Student: The target is a penicillinase repressor from Oscillospiraceae: MNTEHPRYFRLTKSENEIMELMWKEGHPLSRSEIIELTPERTWKPSSIHILLNSMLEKNAIEVAGFVQSTKNYARTFVPCVSSDAYAIMQIKSSPTFSQKSVPSLLTALVEEVTELDILGQLEDIIKTRKKEL

The starting nanobody, numbered sequentially along its chain, is: DVQLVESGGGLVQPGGSLRLSCAASGFTFGVATMGWFRQAPGKEREFIGSIYAGDGNGFYAVSEKGRFTISRDNSKNTLYLQMNSLRPEDTAVYYCAANSNVFRVNEYDYWGQGTLVTVSS

This is the structural model for those sequences.
């Protein structure tokens, strides 16, 4: 298989609520933990298996392990992408995005940066990329 | 040349604490997801946790919740593992790893040689 490109996906509102929980909690979560930790959820708990199966099919999450008691297993799930990677995925999947968009997007982001160390890291990223061309 | 060099291992008593460091060079540290793994004698290598690029939150194996903390200092190109409440079962060689794939977490391209932690009374 020669496909090195990430498959872009888009989360529904309910799926995004689950992903945001997973990014916040920072450890694998079971189905029951996801329900427990989202009391303000906008989706019905009975839909959890459909939501998780959809997110698995999109490659947004993966099974990280199992919690076993006797014959029964409870799967645990982890995100496959970071929150930042997902945000960039949405920008890059827009039909109007091109490399010509990058200077204006970068300008807007850089205006929020106040730490010189971060600006230094950005310089290094650009210098490295120029060397690769 | 990419290099990951772990340090800070040693002998510690049960209940003690230890902080491991991983000095990184040869790549842009701030954009890599960094991780810690360990391998106890006679066992397979085990994921401990990771920290996403930048100042992202850590992500931990369930078994290590609450005892271990991963942090990074991008200005020093250094990854840390703070281990508290150590037990003899934590005895292992601890490895630093780097994932240079911007979109996928859990794929590690580069590995250190490891530092030994022994927890024994």
């Amino acid at each position: 298989m020669n496909t090195e490109h990430p498959r872009y996906f888009r989360l529904t509102k309910s799926e995004n609520e689950i992903m945001e929980l997973m990014w916040k909690e920072g450890h694998p979560l079971s189905r029951s933990e996801i329900i427990e930790l989202t009391p303000e959820r906008t989706w019905k708990p009975s839909s959890i298996h459909i939501l998780l199966n959809s997110m698995l099919e999109k490659n947004a999450i993966e099974v990280a392990g199992f919690v076993q008691s006797t014959k029964n297993y409870a799967r645990t799930f982890v995100p496959c992408v970071s929150s930042d990677a997902y945000a960039i995925m949405q920008i890059k999947s827009s039909p109007t995005f091109s490399q010509k968009s990058v200077p204006s997007l970068l300008t807007a982001l850089v205006e929020e940066v106040t730490e010189l160390d971060i600006l230094g890291q950005l310089e290094d990223i650009i210098k490295t990329r120029k060397k690769e061309l | 040349d990419v290099q990951l060099v772990e340090s800070g291992g040693g002998l510690v008593q049960p209940g003690g604490s230890l902080r491991l460091s991983c000095a990184a060079s040869g790549f842009t540290f701030g954009v890599a997801t960094m991780g810690w793994f360990r391998q106890a004698p006679g066992k397979e290598r085990e994921f401990i946790g990771s920290i996403y690029a930048g100042d992202g939150n850590g992500f931990y194996a369930v078994s290590e919740k609450g005892r271990f903390t991963i942090s990074r200092d991008n200005s020093k190109n250094t990854l840390y593992l703070q281990m508290n409440s150590l037990r003899p079962e934590d005895t292992a060689v601890y490895y630093c790893a780097a994932n240079s794939n911007v979109f996928r977490v859990n794929e590690y391209d580069y590995w250190g040689q490891g530092t030994l932690v022994t927890v024994s009374s």

Tutor: Every structure and outcome here is a computational prediction, not a measurement.

Student: The first candidate is V31I, in the binder's CDR1, where valine rests against target Ile125. What happens?

Tutor: The edit is predicted to be neutral. Isoleucine keeps the same hydrophobic contact, and its extra carbon apparently adds little. The starting design remains the baseline.

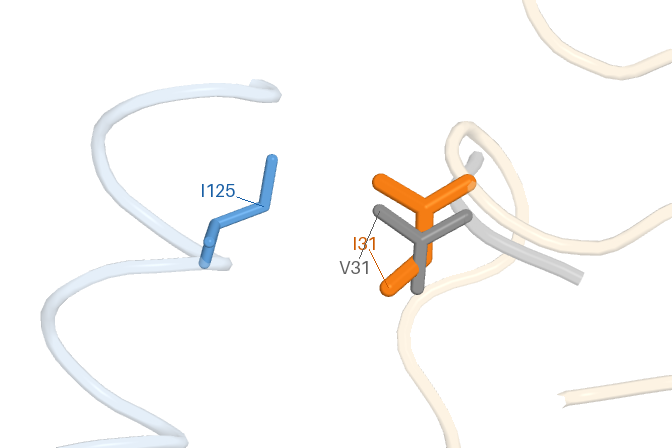
V31I beside target Ile125, with the old side chain gray, the new one orange and the target blue. Dashes in these pictures mark polar contacts in a single prediction; the discussion ignores those that don't recur across predictions.

Student: What about R104A? This CDR3 arginine hydrogen-bonds to the backbone of target Asn59 and lies against Cys80.

Tutor: Predicted binding is much weaker, and the nanobody cannot be placed reliably. Alanine probably lacks the reach and polar groups to replace those contacts.

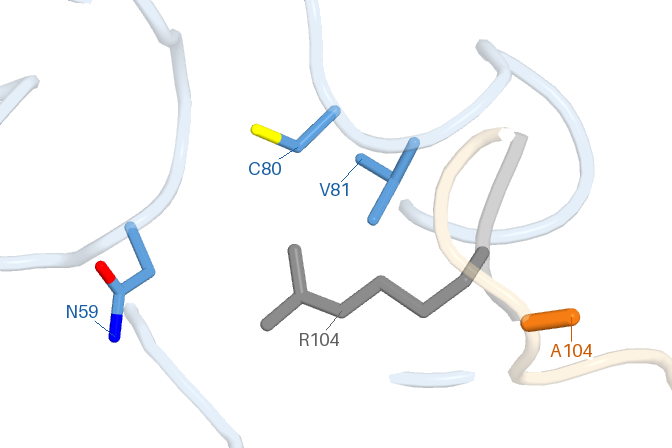
R104A overlaid on the baseline pose, near target Asn59, Cys80 and Val81.

Student: And Y52H, V105I and N106S together? Tyr52 touches target Ser82, Val105 meets Cys80 and Val81, and Asn106 hydrogen-bonds to Glu62.

Tutor: The calculation disfavors them. The new contacts are uncertain, and this candidate alone cannot separate the edits.

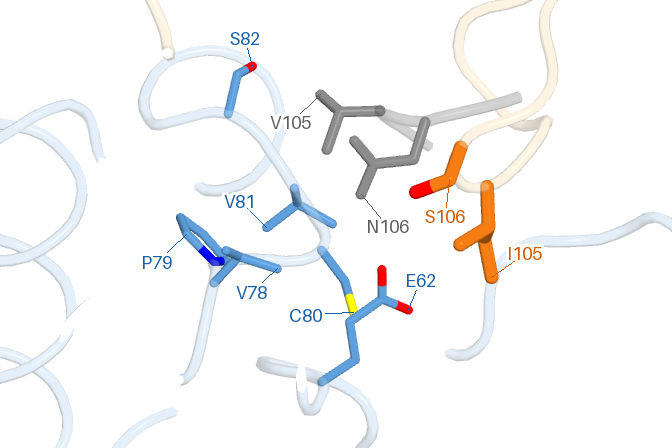
V105I and N106S overlaid on the baseline pose, near target Glu62, Cys80 and Val81.

Student: Next come F59H, F103L and R104K. Besides the arginine, these replace Phe59, which covers target Gly26, His27, Pro28, Val78 and Pro79, and Phe103, which meets target Pro6, Ile88, Met89 and Lys92.

Tutor: The set is predicted to be deleterious, with no dependable binding geometry. Smaller side chains may fill those largely nonpolar patches poorly, and retaining the positive charge does not rescue the combination.

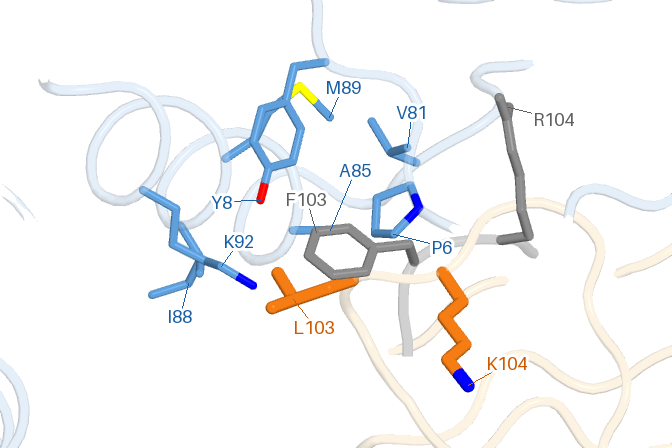
F103L and R104K with target Pro6, Ile88, Met89 and Lys92.

Student: What does N106S do alone, given the asparagine's hydrogen bond to target Glu62?

Tutor: It weakens predicted binding and leaves the placement unclear. Serine can donate a hydrogen bond too, but may be too short to reach the carboxylate.

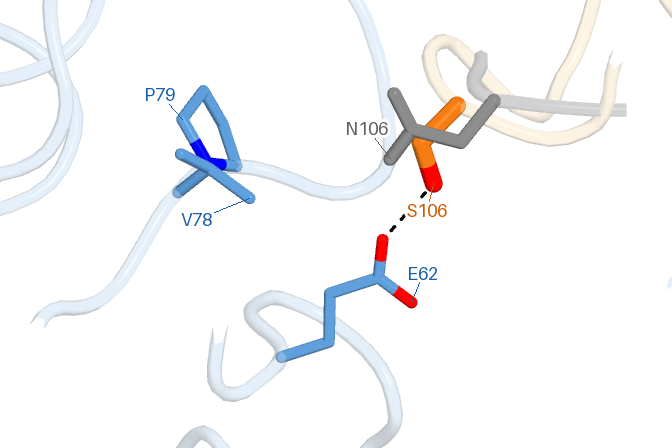
N106S near target Glu62, Val78 and Pro79.

Student: How about G30S, V31Y and R104Q? Gly30 grazes target Gln121, Val31 meets Ile125, and Arg104 reaches Asn59 and Cys80.

Tutor: They are predicted to be damaging, and no clear arrangement emerges. Losing arginine is a plausible cause, though a bulky tyrosine could also contribute.

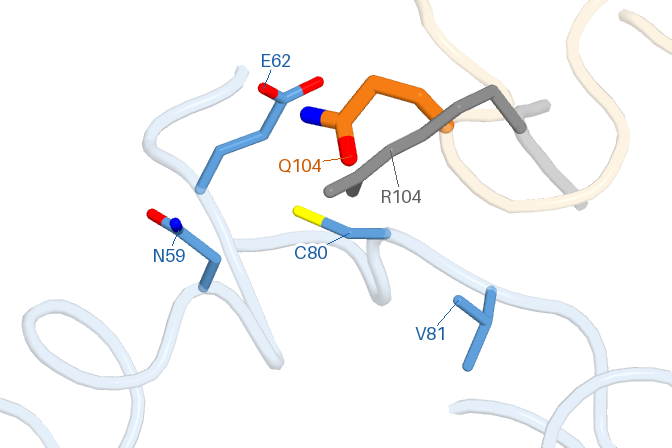
R104Q near target Asn59, Glu62, Cys80 and Val81.

Student: And R104T by itself, at that same contact with target Asn59 and Cys80?

Tutor: It is disfavored by the calculation, with the binder's position unresolved. Threonine is polar but short, which suggests that reach matters here.

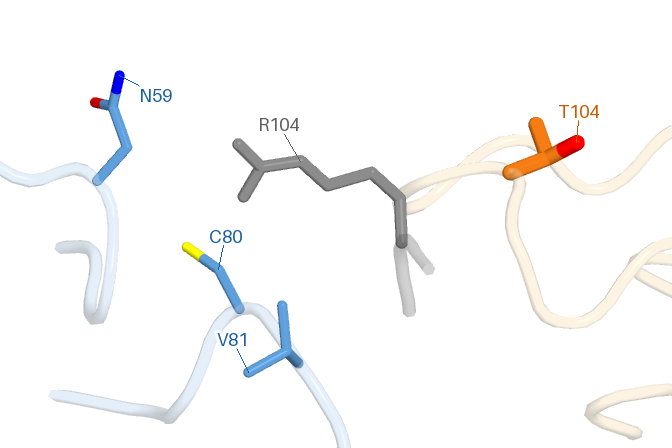
R104T overlaid on the baseline pose, beside target Asn59, Cys80 and Val81.

Student: What of G30L, A32Y and G58T? The glycines brush target Gln121 and Gly26, respectively, while Ala32 has no consistent partner.

Tutor: Predicted binding is much stronger, and all three edits enter the baseline. Leu30 settles against Gln121, Tyr32 makes no lasting contact, and Thr58 only brushes Gly26. Elsewhere, binder Val102 gains contact with target Ala85, while Arg104 loses its bond to Asn59. Leucine's added surface may help, as may stiffening the loops by replacing glycines, but no edit is isolated.

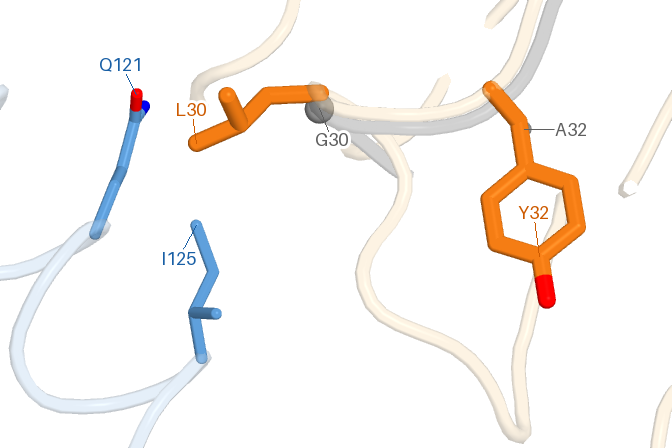
G30L and A32Y with target Gln121 and Ile125.

Student: On that baseline, what does V31T do where valine meets target Ile125?

Tutor: Predicted binding is about the same, so valine stays. Threonine keeps the contact, probably because its branched shape resembles valine's, and binder Val62 picks up target His27.

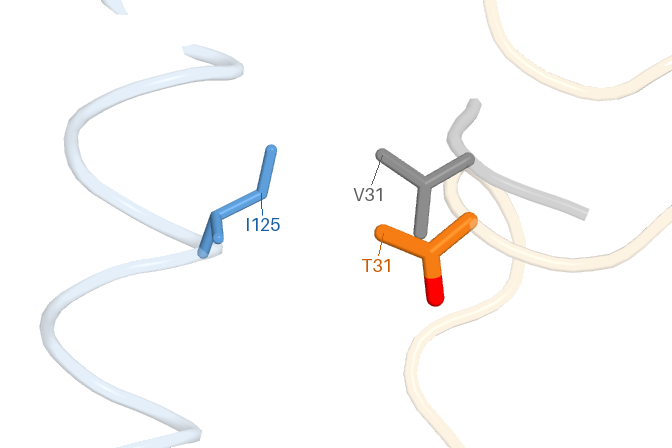
V31T beside target Ile125.

Student: Then T58Q, F59L and N106M? Thr58 skims target Gly26, and Phe59 spans the patch around Pro28 and Val78. Asn106 now hydrogen-bonds to both Glu62 and the Pro79 backbone.

Tutor: The calculation strongly disfavors this candidate. Gln58 remains peripheral, Leu59 retains only His27 and Val78, and Met106 makes neither hydrogen bond. Reduced packing and lost polar contacts probably both count.

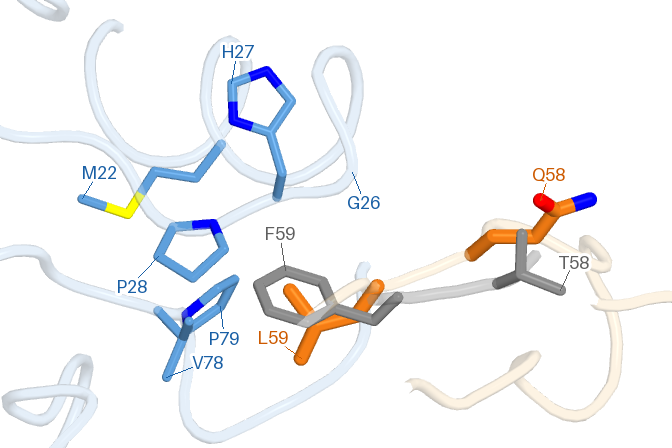
F59L and T58Q with target Gly26, His27, Pro28, Val78 and Pro79.

Student: Consider V31I, Y52S and A53H. Val31 sits on target Ile125, Tyr52 leans on Ser82, and Ala53 just reaches Asp84.

Tutor: Together they are predicted to be highly damaging. Ile31 touches target Met1 and Ile125, but neither Ser52 nor His53 holds a contact. Binder Val102 loses Ala85, and Phe103 trades target Tyr8 and Met89 for Ile88. Since V31I alone looks neutral in the starting design, suspicion falls on the CDR2 edits at 52 and 53.

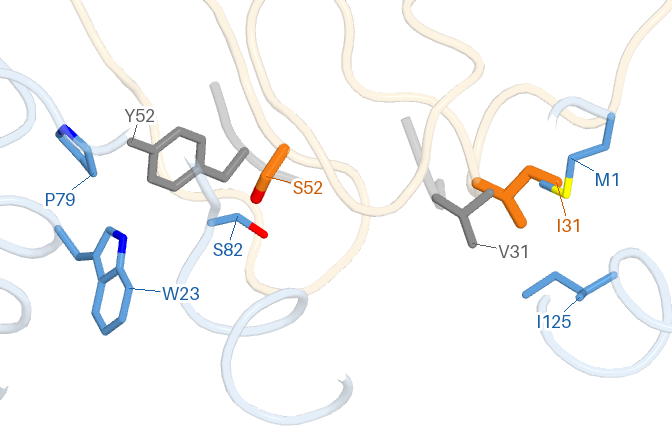
V31I and Y52S with target Met1, Ser82 and Ile125.

Student: What about A53N, F59K and N106V? The old residues lie by target Asp84, the Pro28 patch and Glu62, respectively.

Tutor: Predicted binding is far weaker, without a trustworthy pose. Lysine offers no flat ring and valine's side chain cannot hydrogen-bond, so either could be responsible.

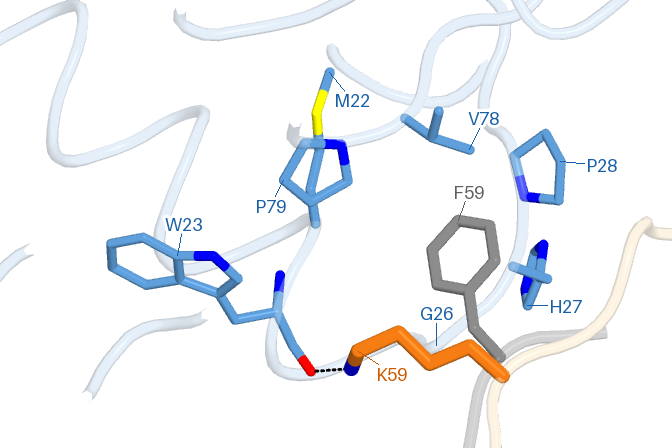
F59K among target Gly26, His27, Pro28, Val78 and Pro79.

Student: And Y52Q, G54K and F103L? Tyr52 contacts target Ser82, Gly54 grazes Asp84, and Phe103 sits against Tyr8, Ala85 and Met89.

Tutor: These are predicted to be severely deleterious. The complex is too uncertain to assign contacts, but removing two aromatic rings may outweigh any attraction between lysine and Asp84.

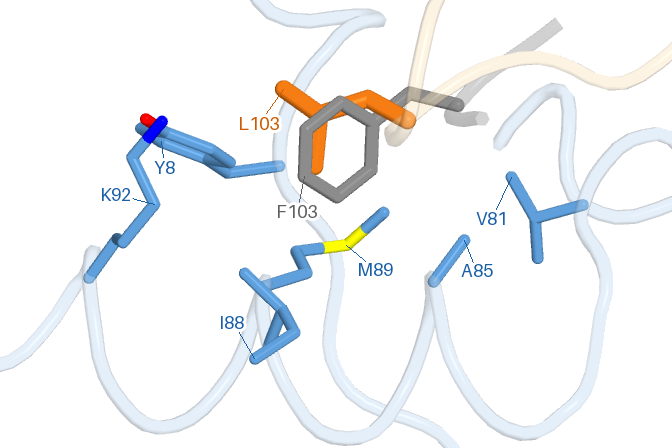
F103L with target Tyr8, Ala85, Ile88 and Met89.

Student: How do L30H, N57I and R104W fare? Leu30 rests on target Gln121, while Asn57 and Arg104 only lightly touch Trp23 and Cys80.

Tutor: The calculation disfavors the trio. Yet His30 meets Gln121 and Ile125, Ile57 still skims Trp23, and Trp104 spreads over target His5, Phe9, Cys80 and Val81. Binder Thr28 also gains a hydrogen bond to target Thr128, although Val102 loses Ala85. These contacts do not readily explain the decline.

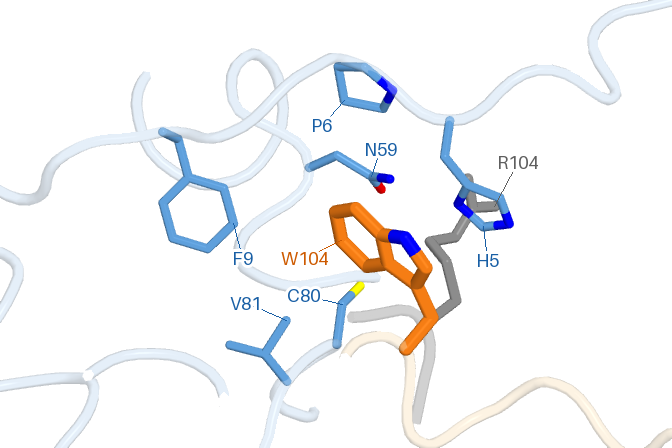
R104W with target His5, Phe9, Cys80 and Val81.

Student: What does V102I do, where the CDR3 valine touches target Ala85?

Tutor: It is predicted to be beneficial and joins the baseline. Isoleucine keeps Ala85 and also reaches Ile88 on the same helix, so its extra carbon probably buries more hydrophobic surface.

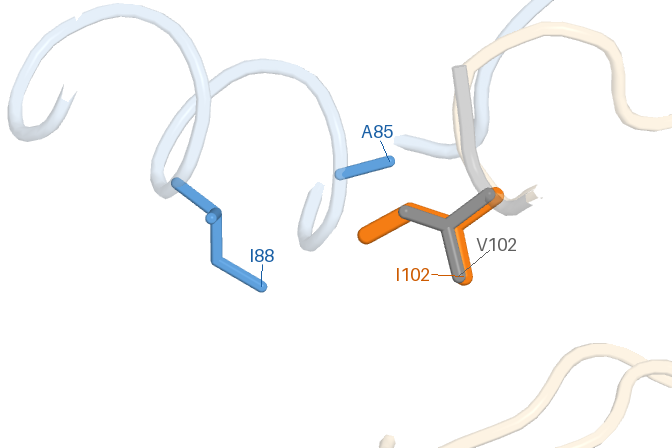
V102I beside target Ala85 and Ile88.

Student: And T28Y, where the CDR1 threonine lies against target Ile125?

Tutor: Tyrosine is predicted to be tolerated, with no real gain, so it is not kept. It contacts target Asp124 as well as Ile125, but a ring beside a charged side chain may offer little.

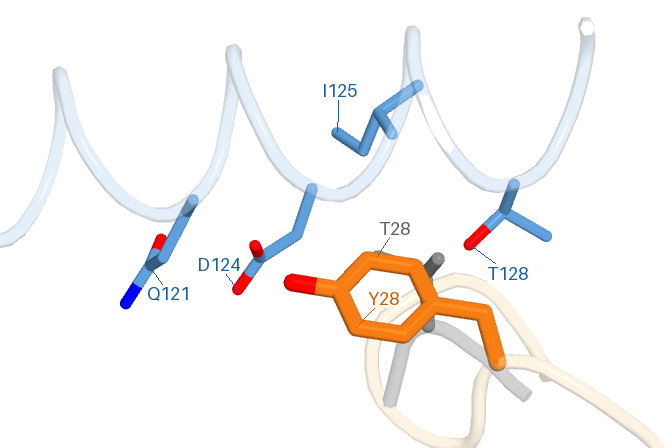
T28Y with target Gln121, Asp124, Ile125 and Thr128.

Student: Which candidate ranks best overall?

Tutor: The one carrying G30L, A32Y, G58T and V102I, whose predicted binding is much stronger than the starting design's: DVQLVESGGGLVQPGGSLRLSCAASGFTFLVYTMGWFRQAPGKEREFIGSIYAGDGNTFYAVSEKGRFTISRDNSKNTLYLQMNSLRPEDTAVYYCAANSNIFRVNEYDYWGQGTLVTVSS

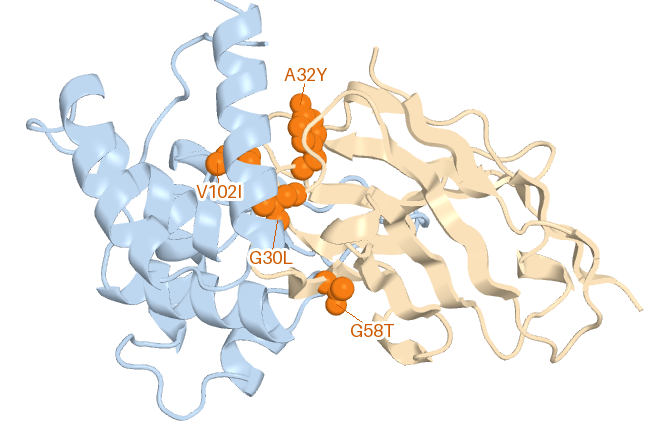
The final complex, with the target pale blue, the binder pale orange and the side chains that differ from the start as orange spheres.

Student: So what does this target want from a binder?

Tutor: The predictions favor hydrophobic CDR3 side chains, Ile102 and Phe103, against the target helix bearing Ala85, Ile88 and Met89. They also favor Asn106, whose amide bonds to target Glu62 and the Pro79 backbone. Backbone hydrogen bonds join binder Val105 to target Cys80, and binder Tyr60 to target Gly26.

In CDR2, the favored designs keep aromatic rings, with Phe59 over the target's Pro28 and Val78 patch and Tyr52 against Ser82. Evidence for these rings, and for Phe103, comes only from combined edits. Leu30, Tyr32 and Thr58 are likewise favored as a group, while binder positions 28 and 31 allow some variation.

The predictions argue against shortening Asn106, shrinking the interface aromatics or replacing Arg104. Every candidate lacking that arginine is disfavored, even one whose replacement touches more of the target.